Scientist: The target is a PD(D/E)XK endonuclease domain-containing protein from Natrialbaceae: MSSGESTNEKGERNEREAANILGRVYGKGNVDKVDAYSNTDPLGFIDVLAAKDPWPVRFVQVKTNRFPPKQQLEYAATADKFDESVCPEVWVRVDREGWRFYEFVGEPGEWHCYLEMDTCDYEATVEAFREAVGFYGGGT

The starting design is a 68-residue minibinder: EPFKLDLEKAIKIFTLLAKAFPSQKENFERLAKKAKELLKNGSTAKEDKEIFEEFLKTLRNIGEEIRQ

Where do they meet?

Colleague: The binder's first and third helices and nearby loops cover target Val34, Pro42, Leu43, Leu49, Val57 and Phe82, with acidic Asp53 and Glu84 alongside. All structures and binding effects here are predictions from modelled interfaces, not measurements.

Scientist: Taking the start as our working design, how does F3Y+L5F+F52A+I62V affect affinity?

Colleague: Predicted affinity falls sharply. Binder Phe3, Leu5 and Phe52 originally surround target Pro42, and Ile62 meets target Ser85. The variant has no reliable placement, so no single edit can be blamed.

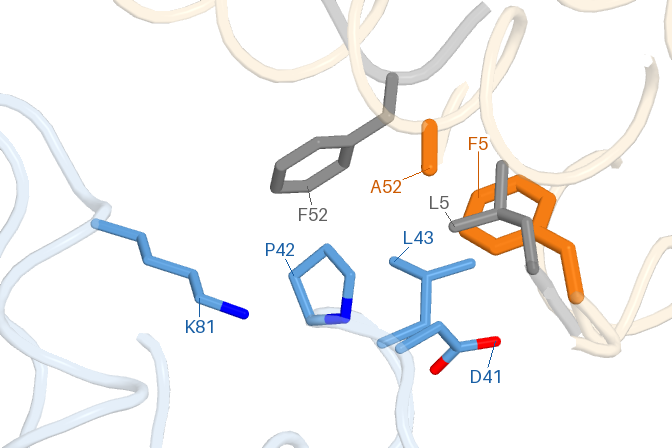
L5F and F52A near target Pro42, Leu43 and Lys81, with old side chains gray, new ones orange and target residues blue. These views use one predicted model apiece and draw its polar contacts as dashes; the description keeps to bonds found in a majority of the models.

Scientist: Does F21Y+K34R+E47Q+T58V bind more tightly than the working design?

Colleague: No, predicted affinity is comparable. In the loop after helix 1, binder Tyr21 keeps phenylalanine's contacts with target Asp53 and Val57, adds Ala51 and Lys52, and hydrogen-bonds to the Trp55 backbone. The other edited positions make no steady contact.

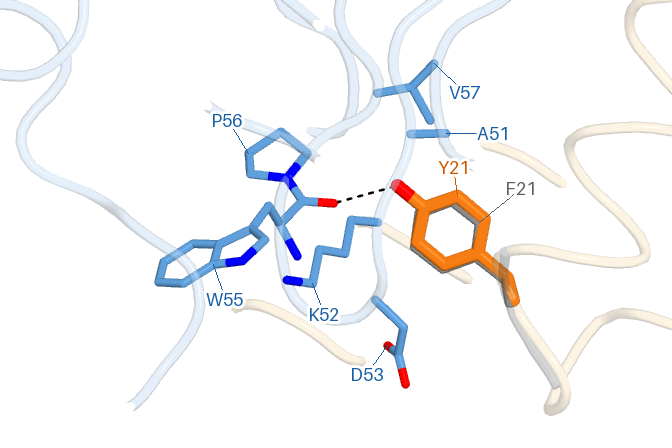
F21Y beside target Ala51, Lys52, Asp53, Trp55 and Val57.

Scientist: Should I expect I66M to leave binding intact, or change it?

Colleague: Expect a change for the better. Near the end of helix 3, methionine keeps isoleucine's contact with target Pro56 and also reaches Ser85, probably because its longer, flexible chain can span both loops. I66M joins the working design.

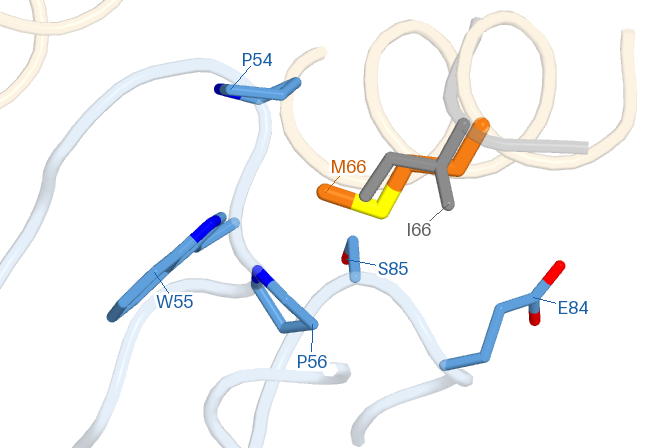
I66M beside target Pro56 and Ser85.

Scientist: What does R67V do to affinity?

Colleague: It drops steeply in the prediction. Binder Arg67 forms a salt bridge with target Glu84, while short, uncharged valine holds no steady contact. Losing that charge pair is the likely cause.

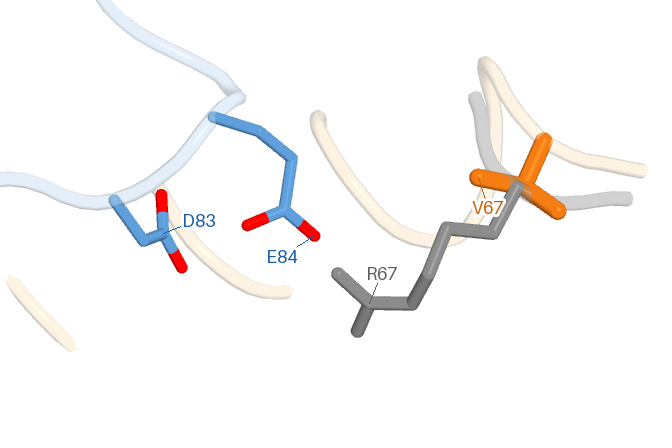
R67V near target Asp83 and Glu84.

Scientist: Is L17Q an improvement?

Colleague: No, predicted binding is far weaker. Binder Leu17 in helix 1 rests against target Val57, and with glutamine no dependable binding arrangement emerges. A polar amide probably suits this hydrophobic spot poorly.

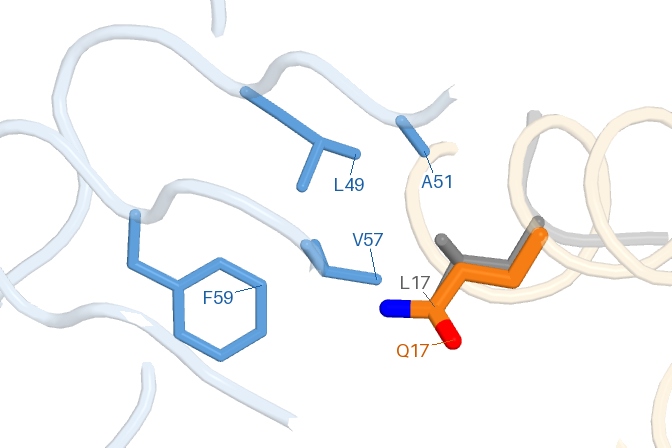
L17Q near target Leu49, Val57 and Phe59.

Scientist: Would L56Y change binding?

Colleague: Yes, it is predicted to be much worse. Like leucine, this helix 3 tyrosine touches target Phe82. It adds packing and a backbone hydrogen bond with target Lys81, but binder Phe52 loses that residue. The larger ring may crowd its neighbor.

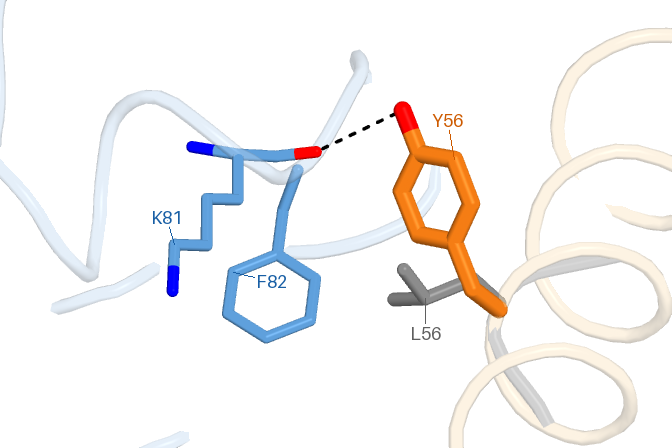
L56Y beside target Lys81 and Phe82.

Scientist: What is the effect of D6N+T58V+N61K+M66R?

Colleague: Predicted affinity decreases. Binder Asn6 removes a like-charge pairing with target Asp41, while positions 58 and 61 make no steady contact. Binder Arg66 gives up target Pro56 and Ser85 for a salt bridge with Asp53 and backbone hydrogen bonds to Pro54 and Trp55. Packing on target Lys81 and Phe82 also thins, so appealing charge changes need not help overall.

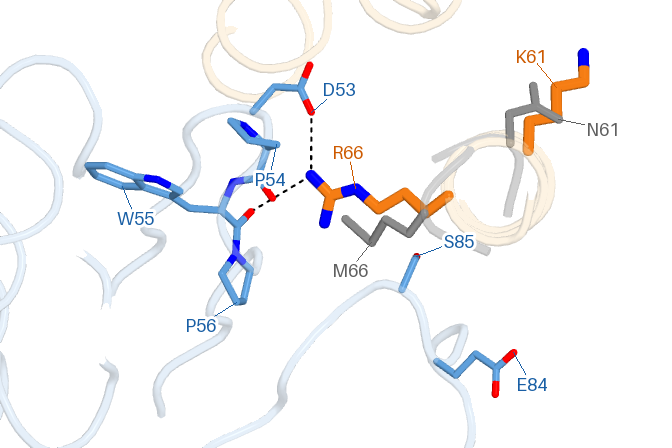
M66R and N61K with target Asp53, Pro54, Trp55, Pro56 and Ser85.

Scientist: Does E1Q+L5V+K9I+I62M enhance affinity?

Colleague: No, the prediction shows it diminished. Binder Lys9 in helix 1 hydrogen-bonds to the backbone of target Val34, Leu43 and Ile46, which isoleucine's side chain cannot do. Binder Val5 also loses leucine's close fit against target Pro42 and Leu43. Either loss could matter; contacts at binder positions 1 and 62 are unchanged.

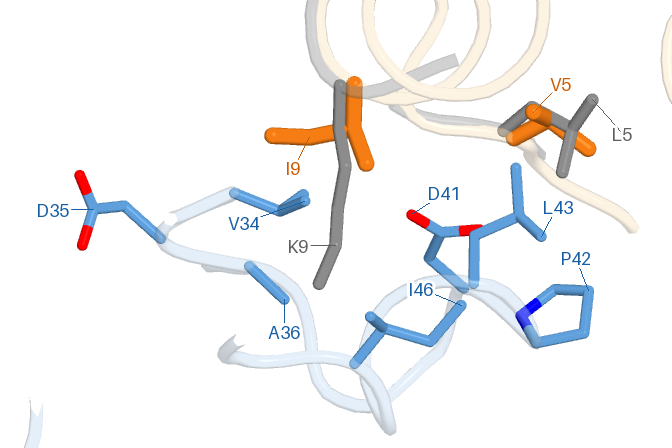
K9I and L5V near target Val34, Pro42, Leu43 and Ile46.

Scientist: Does F3M leave binding intact?

Colleague: Yes, predicted binding is about the same. In the binder's opening loop, methionine lies against target Pro42 as phenylalanine does, suggesting this contact needs no ring. The working design keeps Phe3.

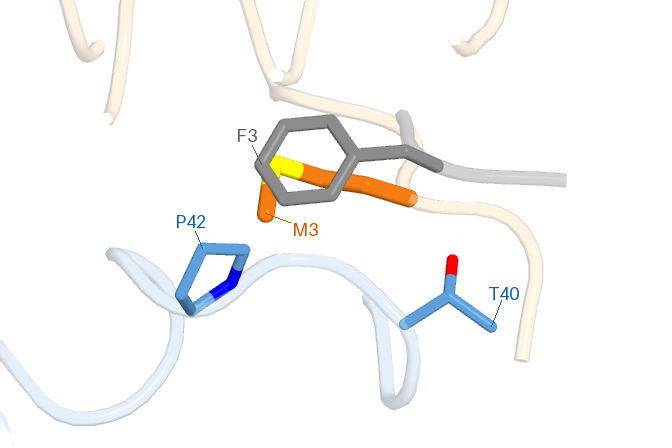
F3M beside target Thr40 and Pro42.

Scientist: How does L16M+A20N+F21Y+F55Q affect affinity?

Colleague: Computed affinity falls a long way. Binder Asn20 and Tyr21 add backbone hydrogen bonds around target Asp53 to Val57. However, binder Met16 loses target Ala51, and Gln55 only grazes target Leu43, which phenylalanine covers. Lost hydrophobic packing may outweigh the new bonds.

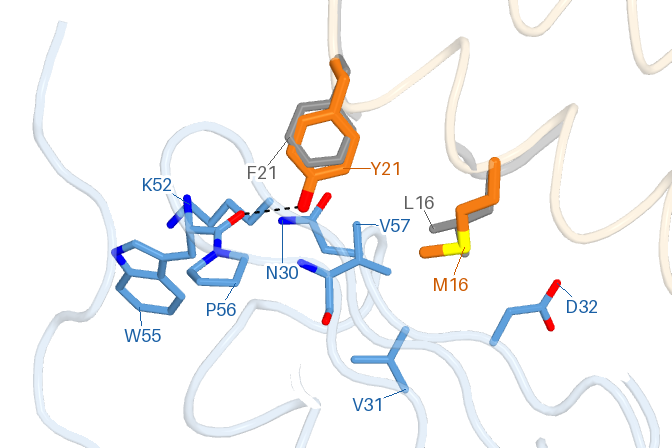
L16M and F21Y with target Val31, Asp32, Trp55 and Val57.

Scientist: Is K4M+K9Y+L16Y+I62S tighter than the working design?

Colleague: No, it is predicted to be much weaker. Binder Tyr9 trades lysine's backbone hydrogen bonds for bonding to target Asp35. Binder Tyr16 bonds to the target's Asn30 and Val31 backbone but loses Ala51, Ser62 lets go of target Ser85, and position 4 stays marginal. Their individual effects cannot be separated.

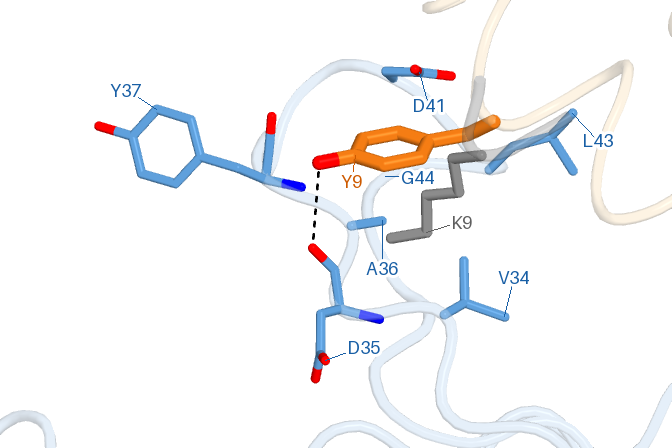
K9Y near target Val34, Asp35, Ala36 and Leu43.

Scientist: Should I expect R60M to change binding?

Colleague: Yes, expect it to worsen greatly. The contacts hardly explain this: binder Arg60 in helix 3 only brushes target Asp83 and Ser85, and methionine still brushes Asp83. Longer-range attraction to this acidic loop may be what is lost.

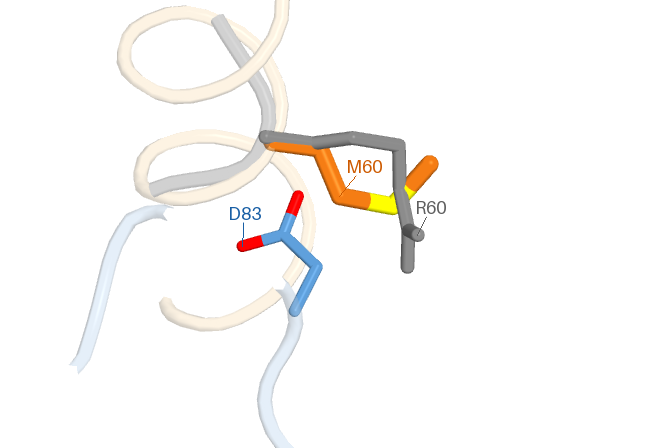
R60M near target Asp83.

Scientist: What does F52L do?

Colleague: It lowers predicted affinity. Binder Phe52 in helix 3 spans target Pro42 and Lys81. Leucine reaches only Pro42, and binder Leu5 loses its contact there. The broad ring seems to fill this space better.

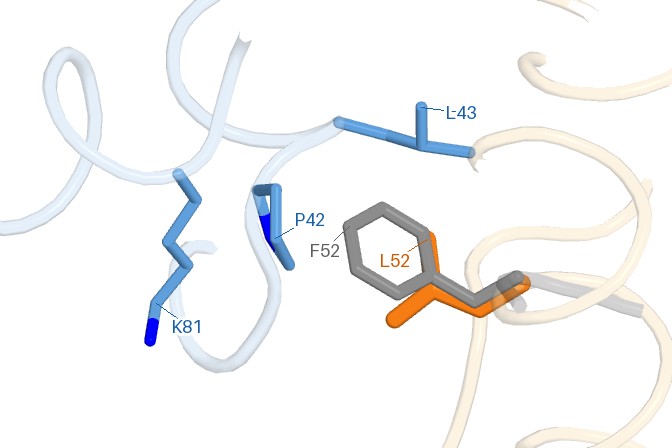
F52L with target Pro42, Leu43 and Lys81.

Scientist: Does F21Y+K25R+A45S+K49E enhance affinity?

Colleague: Yes, predicted affinity is enhanced. Binder Tyr21 extends phenylalanine's packing to target Ala51 and Lys52 and hydrogen-bonds to the Trp55 and Val57 backbone. The other edited positions make no steady contact. Tyrosine is a plausible contributor, but it never appears alone, and its earlier combinations bring no gain. All four edits enter the working design.

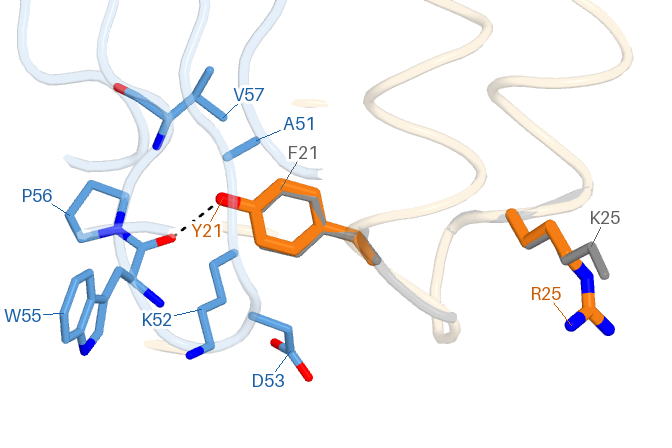
F21Y and K25R with target Ala51, Lys52, Trp55 and Val57.

Scientist: Would Y21F+Q24E+R60A+R67K leave binding intact?

Colleague: No, predicted binding becomes far worse. Binder Phe21 lacks tyrosine's hydrogen bonds, Ala60 removes a positive charge near target Asp83, and Glu24 makes no steady contact. Binder Lys67 stays positive yet loses the salt bridge to target Glu84, so arginine's reach or shape may matter.

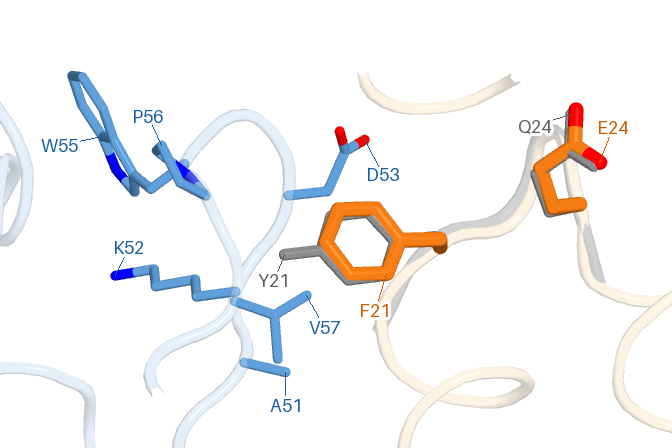
Y21F and Q24E with target Asp53, Trp55 and Val57.

Scientist: What is the effect of Y21F+S45A+K57E+M66R?

Colleague: Modelled affinity decreases. Binder Phe21 again loses the hydrogen bonds, and Arg66 again pairs with target Asp53 while leaving Pro56 and Ser85. Binder positions 45 and 57 have no steady contact. Both losses are plausible causes.

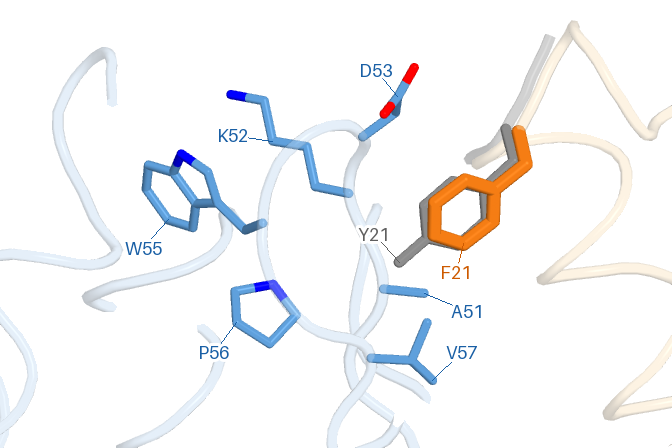
Y21F beside target Lys52, Asp53, Trp55 and Val57.

Scientist: Does D6L+K12Y+R60K+R67G bind better?

Colleague: No, predicted affinity is greatly diminished. Binder Leu6 replaces charge repulsion with packing against target Asp41, Tyr12 adds a hydrogen bond to target Asp32, and Lys60 stays marginal. Binder Gly67 loses the salt bridge to target Glu84, which, judging from R67V, probably contributes.

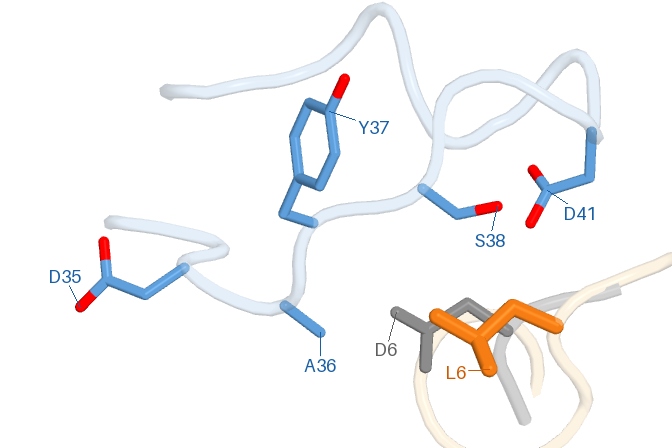
D6L near target Tyr37 and Asp41.

Scientist: Should I expect E1R+D6Y+Y21I+M66A to change binding?

Colleague: Yes, expect it to be much worse. Binder Ile21 loses target Lys52, Val57 and tyrosine's hydrogen bonds, while Ala66 no longer holds target Trp55, Pro56 or Ser85. Binder Tyr6 loses the backbone bond to target Asp41, and Arg1 makes no steady contact. The smaller side chains probably leave the target's Trp55 loop poorly covered.

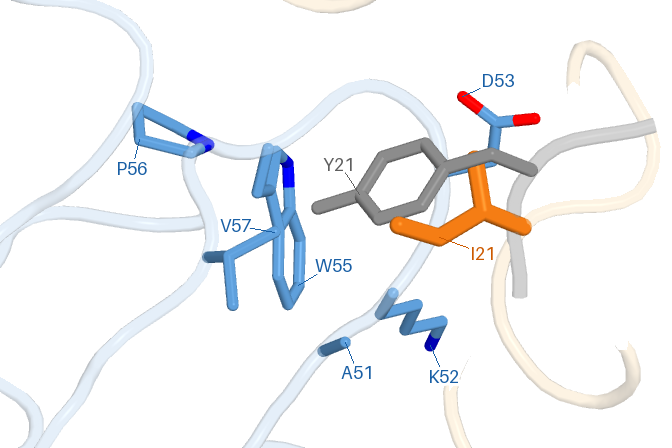
Y21I beside target Ala51, Asp53, Trp55 and Val57.

Scientist: Which design is best overall?

Colleague: The one carrying F21Y+K25R+A45S+K49E+I66M, predicted to bind far better than the start, with a confidently modelled interface: EPFKLDLEKAIKIFTLLAKAYPSQRENFERLAKKAKELLKNGSTSKEDEEIFEEFLKTLRNIGEEMRQ

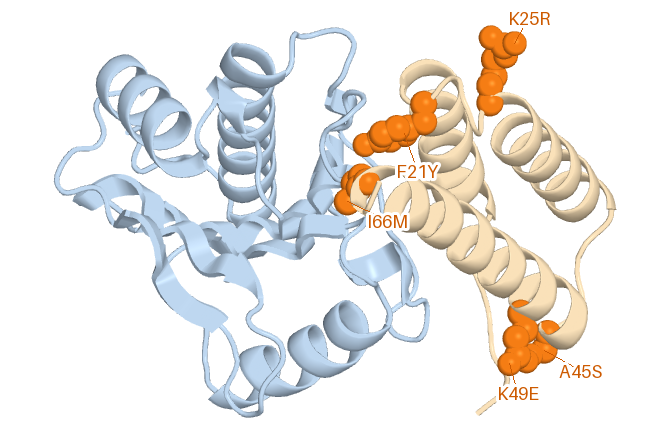
The final complex, with the target pale blue, the binder pale orange and side chains that differ from the start as orange spheres.

Scientist: So what does this target want from a binder?

Colleague: The predictions favor hydrophobic packing flanked by positive charge. Single edits support binder Leu17 against target Val57, Phe52 across Pro42 and Lys81, Leu56 against Phe82, and flexible Met66 between Pro56 and Ser85. They also support arginines at binder positions 60 and 67, by the target's acidic Asp83 and Glu84. Binder position 3 accepts phenylalanine or methionine.

Less directly, combined edits favor binder Lys9 and Tyr21 for bonding to the target's backbone, and Leu5, Leu16 and Phe55 for packing. The predictions argue against polar replacements in the hydrophobic patch, a smaller side chain at binder position 52, a bulky ring at 56, and removing either arginine, even when a variant offers new hydrogen bonds.